The target is the E3 SUMO-protein ligase NSE2.

Target sequence: MIVTQSQTNFICPITQLEMKKPVKNKVCGHTYEEEAIVRMIESKHRRRKKACCPKIGCSHTDVKMSDLVQDEALRRAIESHNKKRNRHSE

Starting nanobody, numbered sequentially along the chain: QVQLQESGGGLVQAGGSLRLSCAASGNIDSNSATGWYRQAPGKEREFVAGISSRGRTNYADSVKGRFTISRDNAKNTVYLQMNSLKPEDTAVYYCAVQEFGGSVREEAVDYWGQGTQVTVSS

Co-folded model of the target and the binder:
Amino acid sequence: MIVTQSQTNFICPITQLEMKKPVKNKVCGHTYEEEAIVRMIESKHRRRKKACCPKIGCSHTDVKMSDLVQDEALRRAIESHNKKRNRHSE
Amino acid sequence: QVQLQESGGGLVQAGGSLRLSCAASGNIDSNSATGWYRQAPGKEREFVAGISSRGRTNYADSVKGRFTISRDNAKNTVYLQMNSLKPEDTAVYYCAVQEFGGSVREEAVDYWGQGTQVTVSS
């Protein structure tokens, strides 16, 4: 299966920047920058609130640390894309 | 802690314009989205417009082409320019902030303003 190289696919819905350490939510299937989603969960829990999935259109309202897994395939796809882009910009 | 202060509401004739402002105070996470919701009497509160931390905008279909959301970072203020107003736009308009998101979803809003009344007479 070919991974789509859309910039939206590589962009964290929290930071709006290309991810470096993507993690996947096992419940809704969406991905985030690890530091950003961890900080969000911690901040919301400090305020005794649930952390809603930040992806536009997602109905999942209780993102938990235990539901996050490393998305190694996406990380490699992003790194590969960056290597091709860097070569062309030279 | 974030506090939101809306202003700019009022009474206007159909076809007219108003500009709403939402001034934020306190520490807002740099990854916050700000938006506007409205609630007419007897109706559920509905999304109107939103602007992400990076400036991406989105609008309810009922206001596209007539309303424009914008941000002035120097003043920590988000604006809603409302043109070609219709009686159907009559509602209380609420400013909303969602930290850690690219858009403002009602169930995920962290901070609400007090609301400002907009009345459009025919």
């Amino acid at each position: 299966m070919i991974v789509t190289q859309s910039q939206t696919n590589f962009i964290c819905p929290i930071t709006q920047l290309e991810m470096k350490k993507p993690v996947k939510n096992k419940v809704c299937g969406h991905t985030y920058e690890e530091e950003a989603i961890v900080r969000m969960i911690e901040s919301k829990h400090r305020r005794r609130k649930k952390a809603c999935c930040p992806k536009i259109g997602c109905s999942h309202t209780d993102v938990k640390m235990s539901d996050l897994v490393q998305d190694e395939a996406l990380r490699r796809a992003i790194e590969s894309h960056n290597k091709k882009r860097n070569r062309h910009s030279e | 802690q974030v506090q939101l202060q809306e202003s700019g509401g009022g009474l206007v004739q159909a076809g007219g314009s108003l500009r709403l402002s939402c001034a934020a105070s306190g520490n807002i996470d740099s990854n916050s989205a700000t938006g506007w919701y409205r609630q007419a009497p007897g109706k559920e509160r509905e999304f109107v417009a939103g602007i992400s931390s990076r400036g991406r905008t989105n609008y309810a279909d009922s206001v596209k082409g007539r309303f424009t959301i914008s941000r002035d970072n120097a003043k920590n203020t988000v604006y809603l320019q409302m043109n070609s107003l219709k009686p159907e736009d009559t509602a209380v308009y609420y400013c909303a902030v969602q930290e850690f998101g690219g858009s403002v979803r009602e169930e995920a809003v962290d901070y609400w303003g007090q609301g400002t009344q907009v009345t459009v007479s025919s």

All structures and outcomes described here are predictions from a structural model, plausible but untested by experiment.

The first trial changes Asp110 to Trp in the binder's CDR3, which is predicted to render it far less potent at binding the target. Asp110 forms salt bridges with the target's Lys44, Arg47 and Lys49, whereas the Trp variant cannot be placed reliably. A bulky, neutral ring probably suits this positive cluster poorly. The starting design remains the current lead.

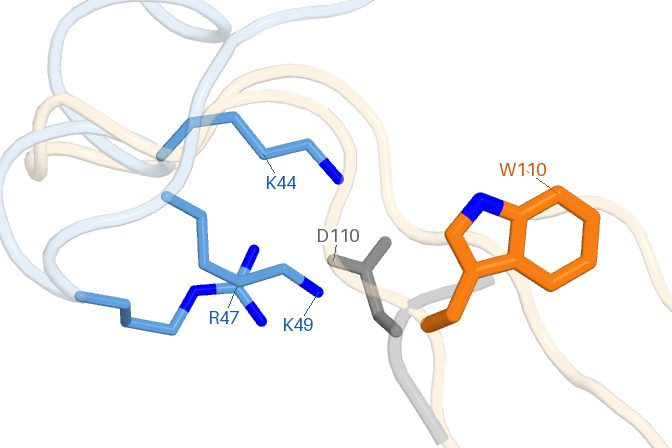
Asp110 to Trp, laid onto the earlier pose, with the old side chain gray, the new one orange and target residues Lys44, Arg47 and Lys49 blue. The close-ups each come from a single predicted structure, whose polar contacts are dashed; only those that persist from model to model count as bonds in the text.

Following Gly101 to Val in CDR3, the binder is expected to bind about as strongly as before. Gly grazes the target's Pro13 and Pro54, and Val only brushes Pro13 and Ile14. Elsewhere, contacts gained with target Thr15 and Arg47 may offset those lost with Lys49 and Cys52. The substitution is not kept.

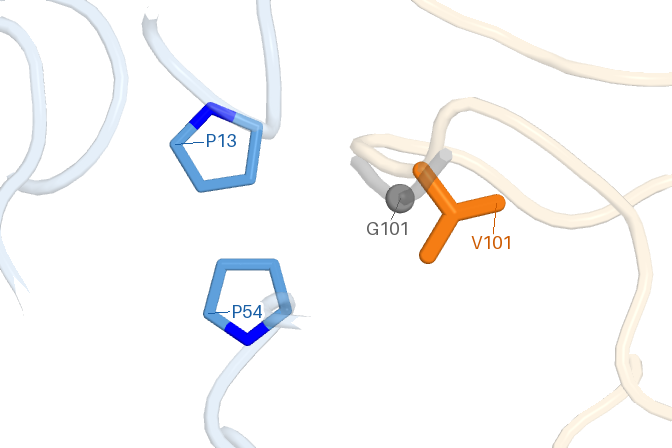
Gly101 to Val, with target residues Pro13 and Pro54.

Asp110 to Gln is a predicted loss for binding. Gln is polar and much smaller than Trp, yet this variant also lacks a dependable pose. That points to the missing charge, since an amide can form hydrogen bonds but cannot replace salt bridges. Asp110 stays.

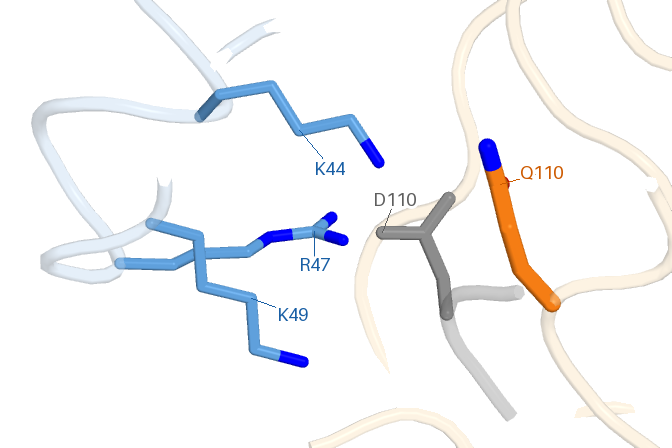
Asp110 to Gln, with target residues Lys44, Arg47 and Lys49.

Asn31 to Asp, in CDR1, renders the binder more potent in the model. Asn rests against the target's Ile14, while Asp touches both Ile14 and Thr15 and forms a salt bridge with Arg39. Adding a complementary charge with little change in shape seems to outweigh the contacts that CDR3 loses with target Lys49 and Cys52. This variant becomes the current lead.

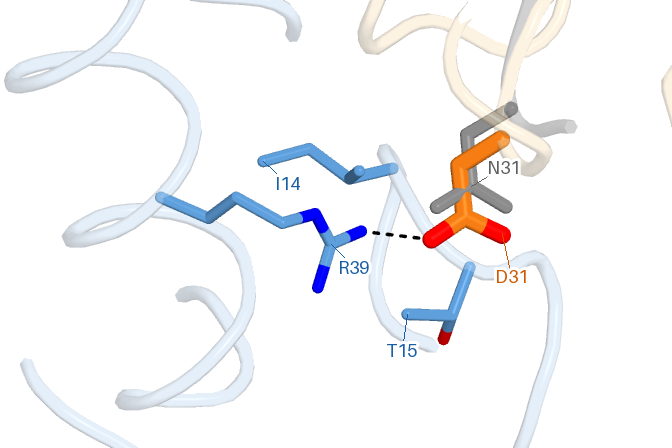
Asn31 to Asp, beside the target's Ile14, Thr15 and Arg39.

Following Asp31 to Asn in CDR1, together with Gln98 to Glu and Gly101 to Val in CDR3, the binder is predicted to bind more strongly. Position 31 gives up its salt bridge, and binder Arg54 loses a hydrogen bond to the backbone of target Thr15. In exchange, Val101 settles against target Pro54, and Asp110 regains its bridge to target Lys49. Glu98 grazes target Lys44, where Gln had no steady contact.

This design differs from the earlier Val101 variant only by Glu98, which suggests that extra negative charge near Lys44 helps, at least alongside Val101. It becomes the current lead, with all three substitutions.

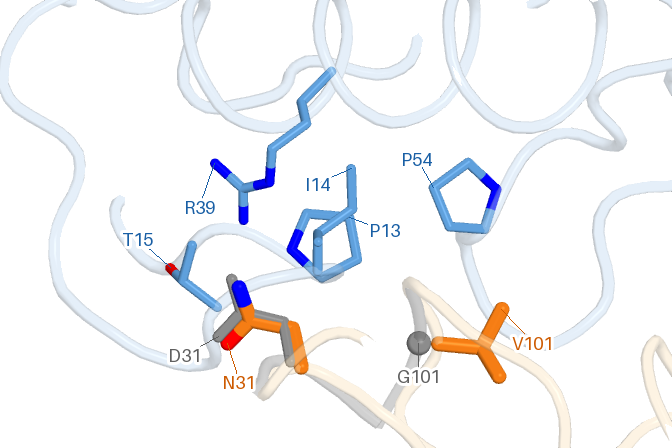
Asp31 to Asn and Gly101 to Val, with target residues Pro13, Ile14, Thr15, Arg39 and Pro54.

Gly102 to Thr, in CDR3, is a computed gain for binding. Gly only skims the target's Pro13 and Gln16, whereas Thr packs against Gln16. The small side chain probably fills unused space, and may also stiffen the loop. Thr102 joins the current lead.

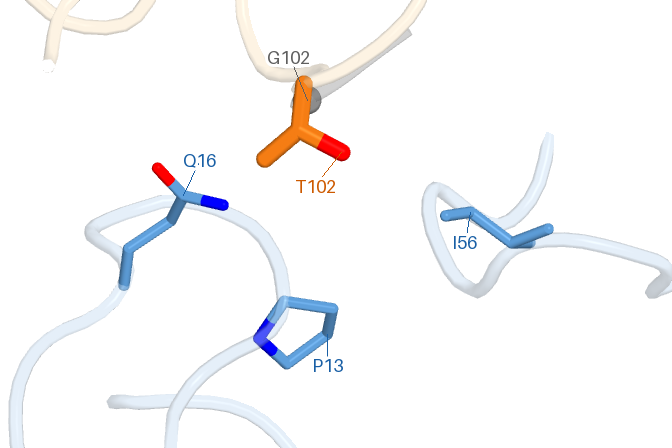
Gly102 to Thr, with target residues Pro13, Gln16 and Ile56.

Asn31 to Leu is predicted to render the binder far less potent. Leu keeps the contact with target Ile14 and adds Thr15, so the contacts do not explain the drop. One possibility is that a site so near the target's charged Arg39 prefers small polar residues such as Asn and Asp. Asn31 is retained.

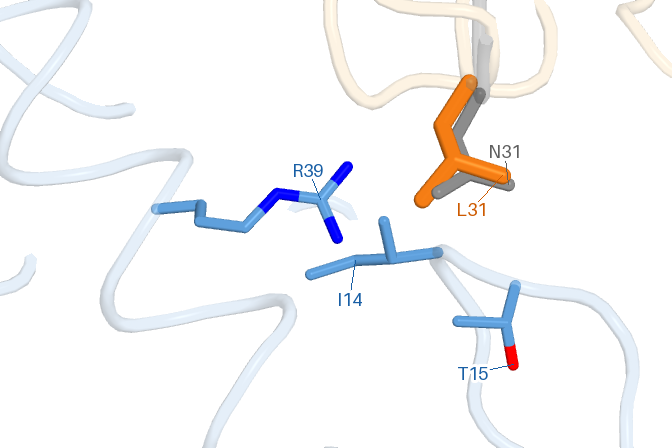
Asn31 to Leu, beside the target's Ile14, Thr15 and Arg39.

Following Asp29 to Leu in CDR1, the binder is expected to bind much more weakly. In the current lead, Asp29 forms a salt bridge with target Arg39. Leu cannot pair with that charge, which may be why the model finds no convincing complex. The substitution is discarded.

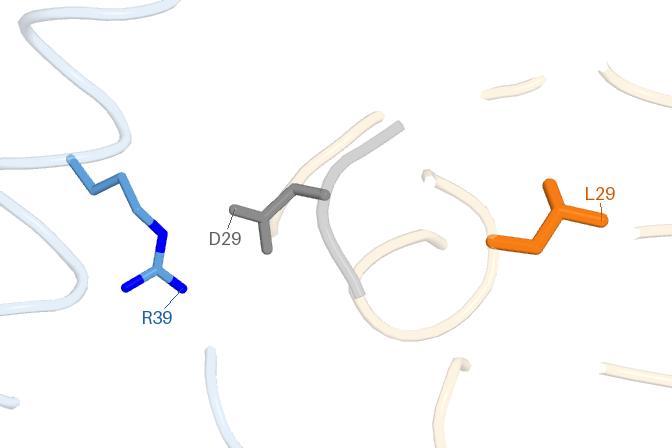
Asp29 to Leu, laid onto the earlier pose, with target residue Arg39.

Arg54 to Pro, in CDR2, is a predicted loss for binding. The long Arg side chain lies against the target's Gln16 and Leu17, while Pro scarcely reaches Gln16. Lost packing is the likely cause, though Pro also restricts the backbone. Arg54 stays.

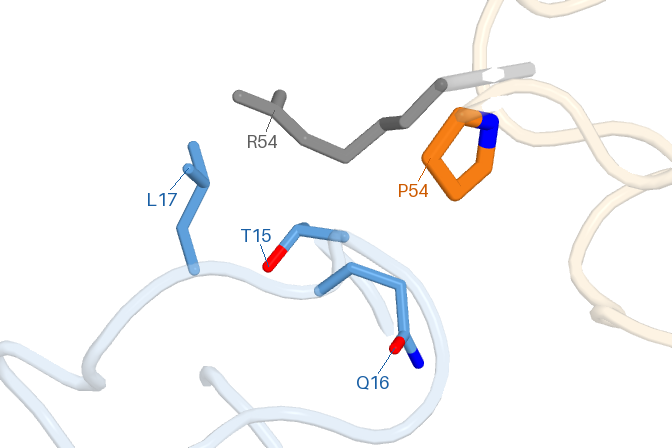
Arg54 to Pro, with target residues Thr15, Gln16 and Leu17.

Asp110 to Ser renders the modelled binder far less potent. The salt bridges to target Lys44, Arg47 and Lys49 are no longer possible, and the binder's placement becomes uncertain. Because Ser is small, crowding is an unlikely explanation, which strengthens the case for charge. The current lead is unchanged.

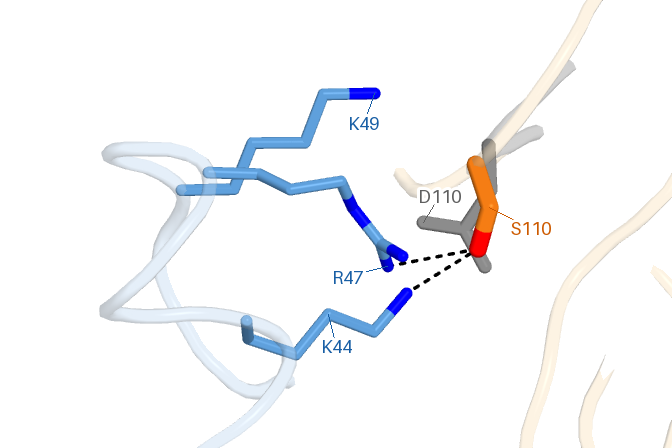
Asp110 to Ser, with target residues Lys44, Arg47 and Lys49.

Following Asp110 to Gln, now made in the current lead, predicted binding is much weaker. This time the complex can be modelled, and it shows the three salt bridges giving way to a hydrogen bond with target Lys44. Binder Val109 also loses its backbone hydrogen bond to target Lys49. A new hydrogen bond from binder Ser52 to target Gln16 apparently cannot compensate, and Asp110 is kept.

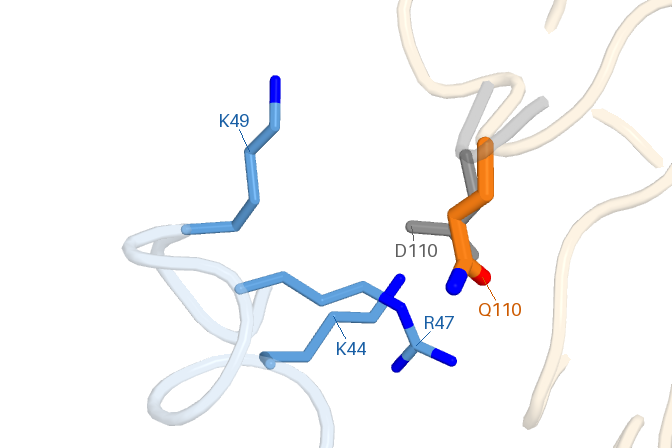
Asp110 to Gln, beside the target's Lys44, Arg47 and Lys49.

Combining Arg56 to Gln in CDR2 with Glu98 to Arg and Thr102 to Lys in CDR3 is a large predicted loss for binding. In the current lead, Arg56 brushes target Gln16 and Ile56, Glu98 grazes target Lys44, and Thr102 rests on target Gln16. The variant has no trustworthy pose and is dropped. Repulsion between Arg98 and the target's basic cluster is plausible, but the three effects cannot be separated.

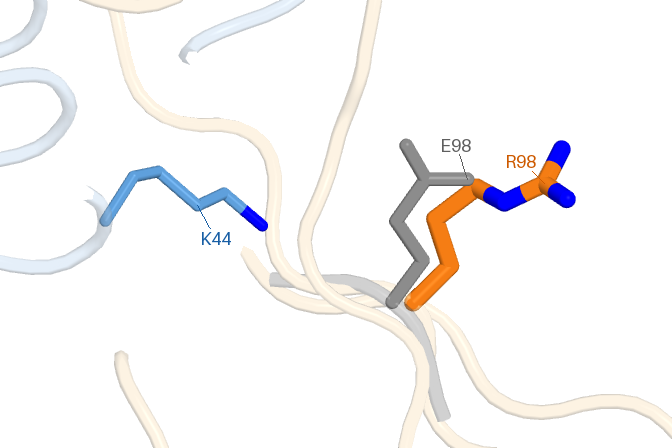
Glu98 to Arg, laid onto the earlier pose, with target residue Lys44.

Glu99 to Tyr, in CDR3, is predicted to render the binder far less potent. Glu99 forms a salt bridge with target Arg47, and with Tyr the model cannot settle on a binding mode. As at position 110, a neutral aromatic ring seems a poor replacement for a carboxylate. Glu99 remains.

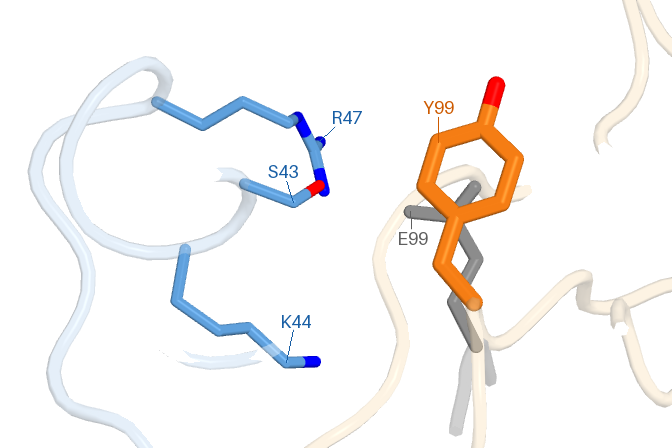
Glu99 to Tyr, with target residues Ser43, Lys44 and Arg47.

Following Phe100 to Met in CDR3, the binder is expected to bind far more weakly. Phe100 nestles against the target's loop residue Ile14 and its helical residues Arg39, Met40 and Ser43. Met is also hydrophobic, yet yields no reliable complex, suggesting that the site needs the broad, rigid face of a ring. Phe100 is kept.

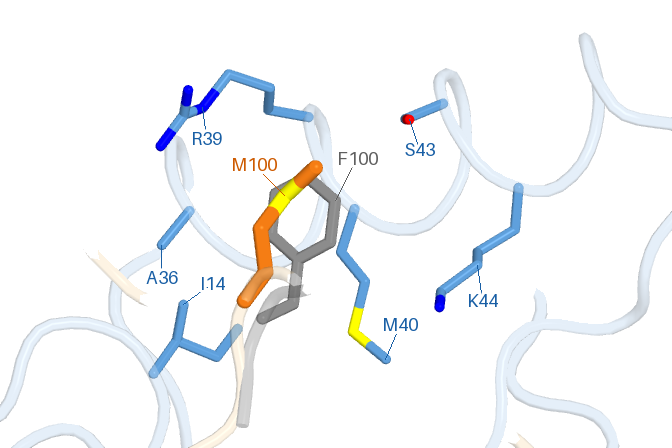
Phe100 to Met, with target residues including Ile14, Arg39, Met40 and Ser43.

Asn31 to Asp, made together with Val101 to Gly and Ser103 to Lys in CDR3, is a computed loss for binding. Asp31 again bridges to target Arg39, and Lys103 reaches target Ile56, where Ser made no lasting contact. However, Gly101 no longer touches target Pro54, and binder Arg105 and Val109 lose their hydrogen bonds to target Cys53 and Lys49. These losses may outweigh the gains, though no single substitution can be blamed. The set is dropped, even though Asp31 helped on its own earlier.

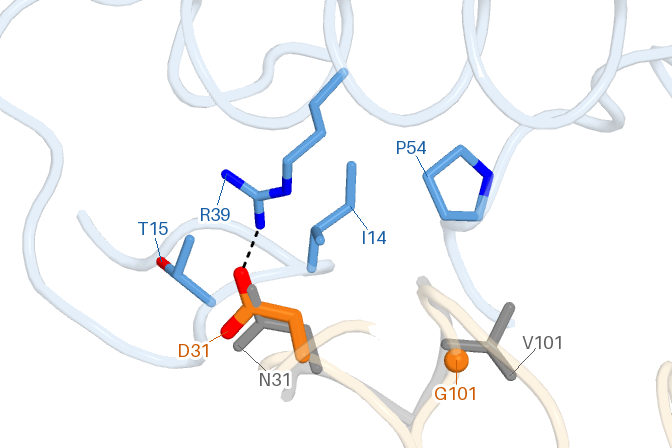
Asn31 to Asp and Val101 to Gly, with target residues Ile14, Thr15, Arg39 and Pro54.

Phe100 to Ile, Arg105 to Tyr and Tyr111 to Phe, all in CDR3, together render the binder far less potent in the model. They remove the ring at position 100, replace the Arg that hydrogen bonds to the backbone of target Cys53, and alter the residue lying against target Arg47. The variant cannot be positioned with confidence, so the share of each is unknown. None is carried forward.

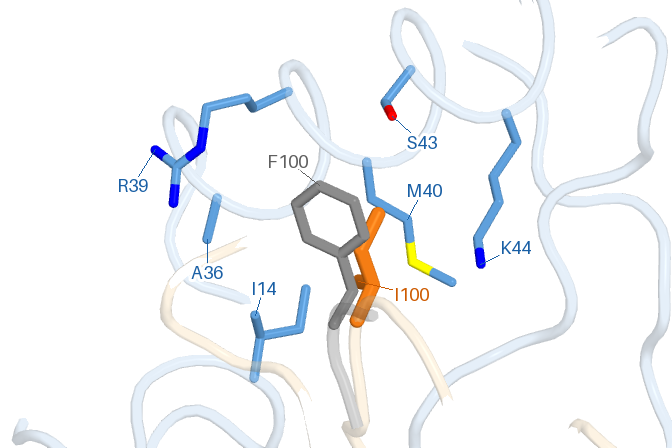
Phe100 to Ile, laid onto the earlier pose, with target residues including Ile14, Arg39, Met40 and Ser43.

Following Arg56 to Gly, Phe100 to Ile and Thr102 to Ala, the binder is predicted to bind much more weakly. Gly56 loses only glancing contacts, and Ala102 still meets target Gln16. Ile100 keeps target Arg39 and Met40 but loses Ile14 and Ser43. Binder Asn31 and Val101 also come away from target Ile14 and Pro54, while new polar contacts form with target Arg39 and Lys44. Poorer packing around position 100 is a likely contributor, although this trial does not isolate it. The current lead stands.

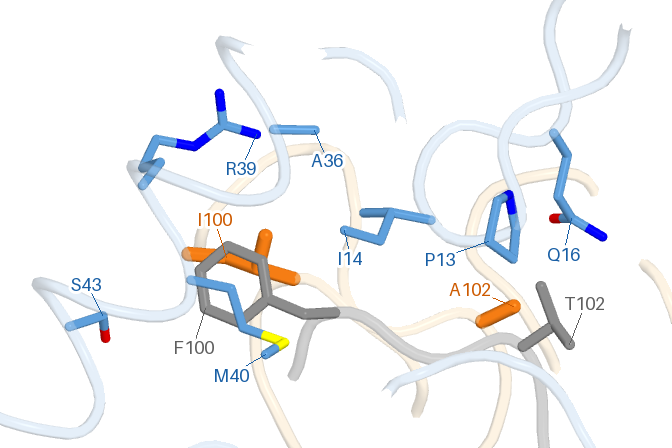
Phe100 to Ile and Thr102 to Ala, with target residues including Ile14, Gln16, Arg39, Met40 and Ser43.

Phe100 to Val, on its own, is a large predicted loss for binding. No dependable pose emerges, probably because a short, branched side chain cannot span the space between target Ile14 and the helix as Phe does. The substitution is not adopted.

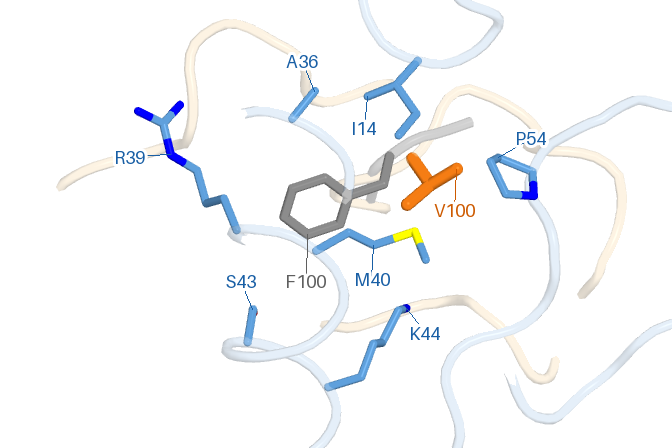
Phe100 to Val, with target residues including Ile14, Arg39, Met40 and Ser43.

The best design overall carries Gln98 to Glu, Gly101 to Val and Gly102 to Thr. It is predicted to bind far better than the starting nanobody, with moderate confidence in the modelled interface.

Final sequence: QVQLQESGGGLVQAGGSLRLSCAASGNIDSNSATGWYRQAPGKEREFVAGISSRGRTNYADSVKGRFTISRDNAKNTVYLQMNSLKPEDTAVYYCAVEEFVTSVREEAVDYWGQGTQVTVSS

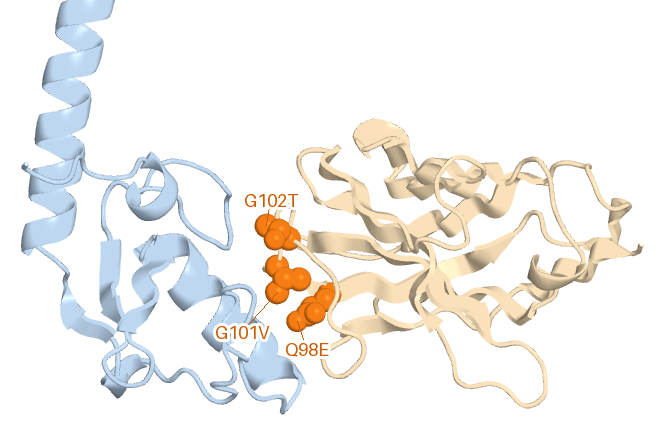
The whole final complex, with the target pale blue, the binder pale orange and the side chains that differ from the start as orange spheres.

Against this target, the predictions favor a binder that meets positive charges with acidic side chains and places an aromatic ring among them. Asp110 pairs with target Lys44, Arg47 and Lys49, Glu99 with target Arg47, and Asp29 with target Arg39, while Glu98 appears to add useful charge near target Lys44. Phe100 supplies the ring, spanning target Ile14, Arg39, Met40 and Ser43.

Around this core, the predictions favor modest side chains in place of the two CDR3 glycines: Thr102 against target Gln16 and, in the company of Glu98, Val101 against target Pro54. They also favor a small polar residue at binder position 31 and the long reach of Arg54 toward target Gln16 and Leu17. They argue against neutral residues at binder positions 29, 99 and 110, nonaromatic replacements for Phe100, Leu at 31 and Pro at 54, and, more tentatively, against adding positive charge near the target's basic cluster.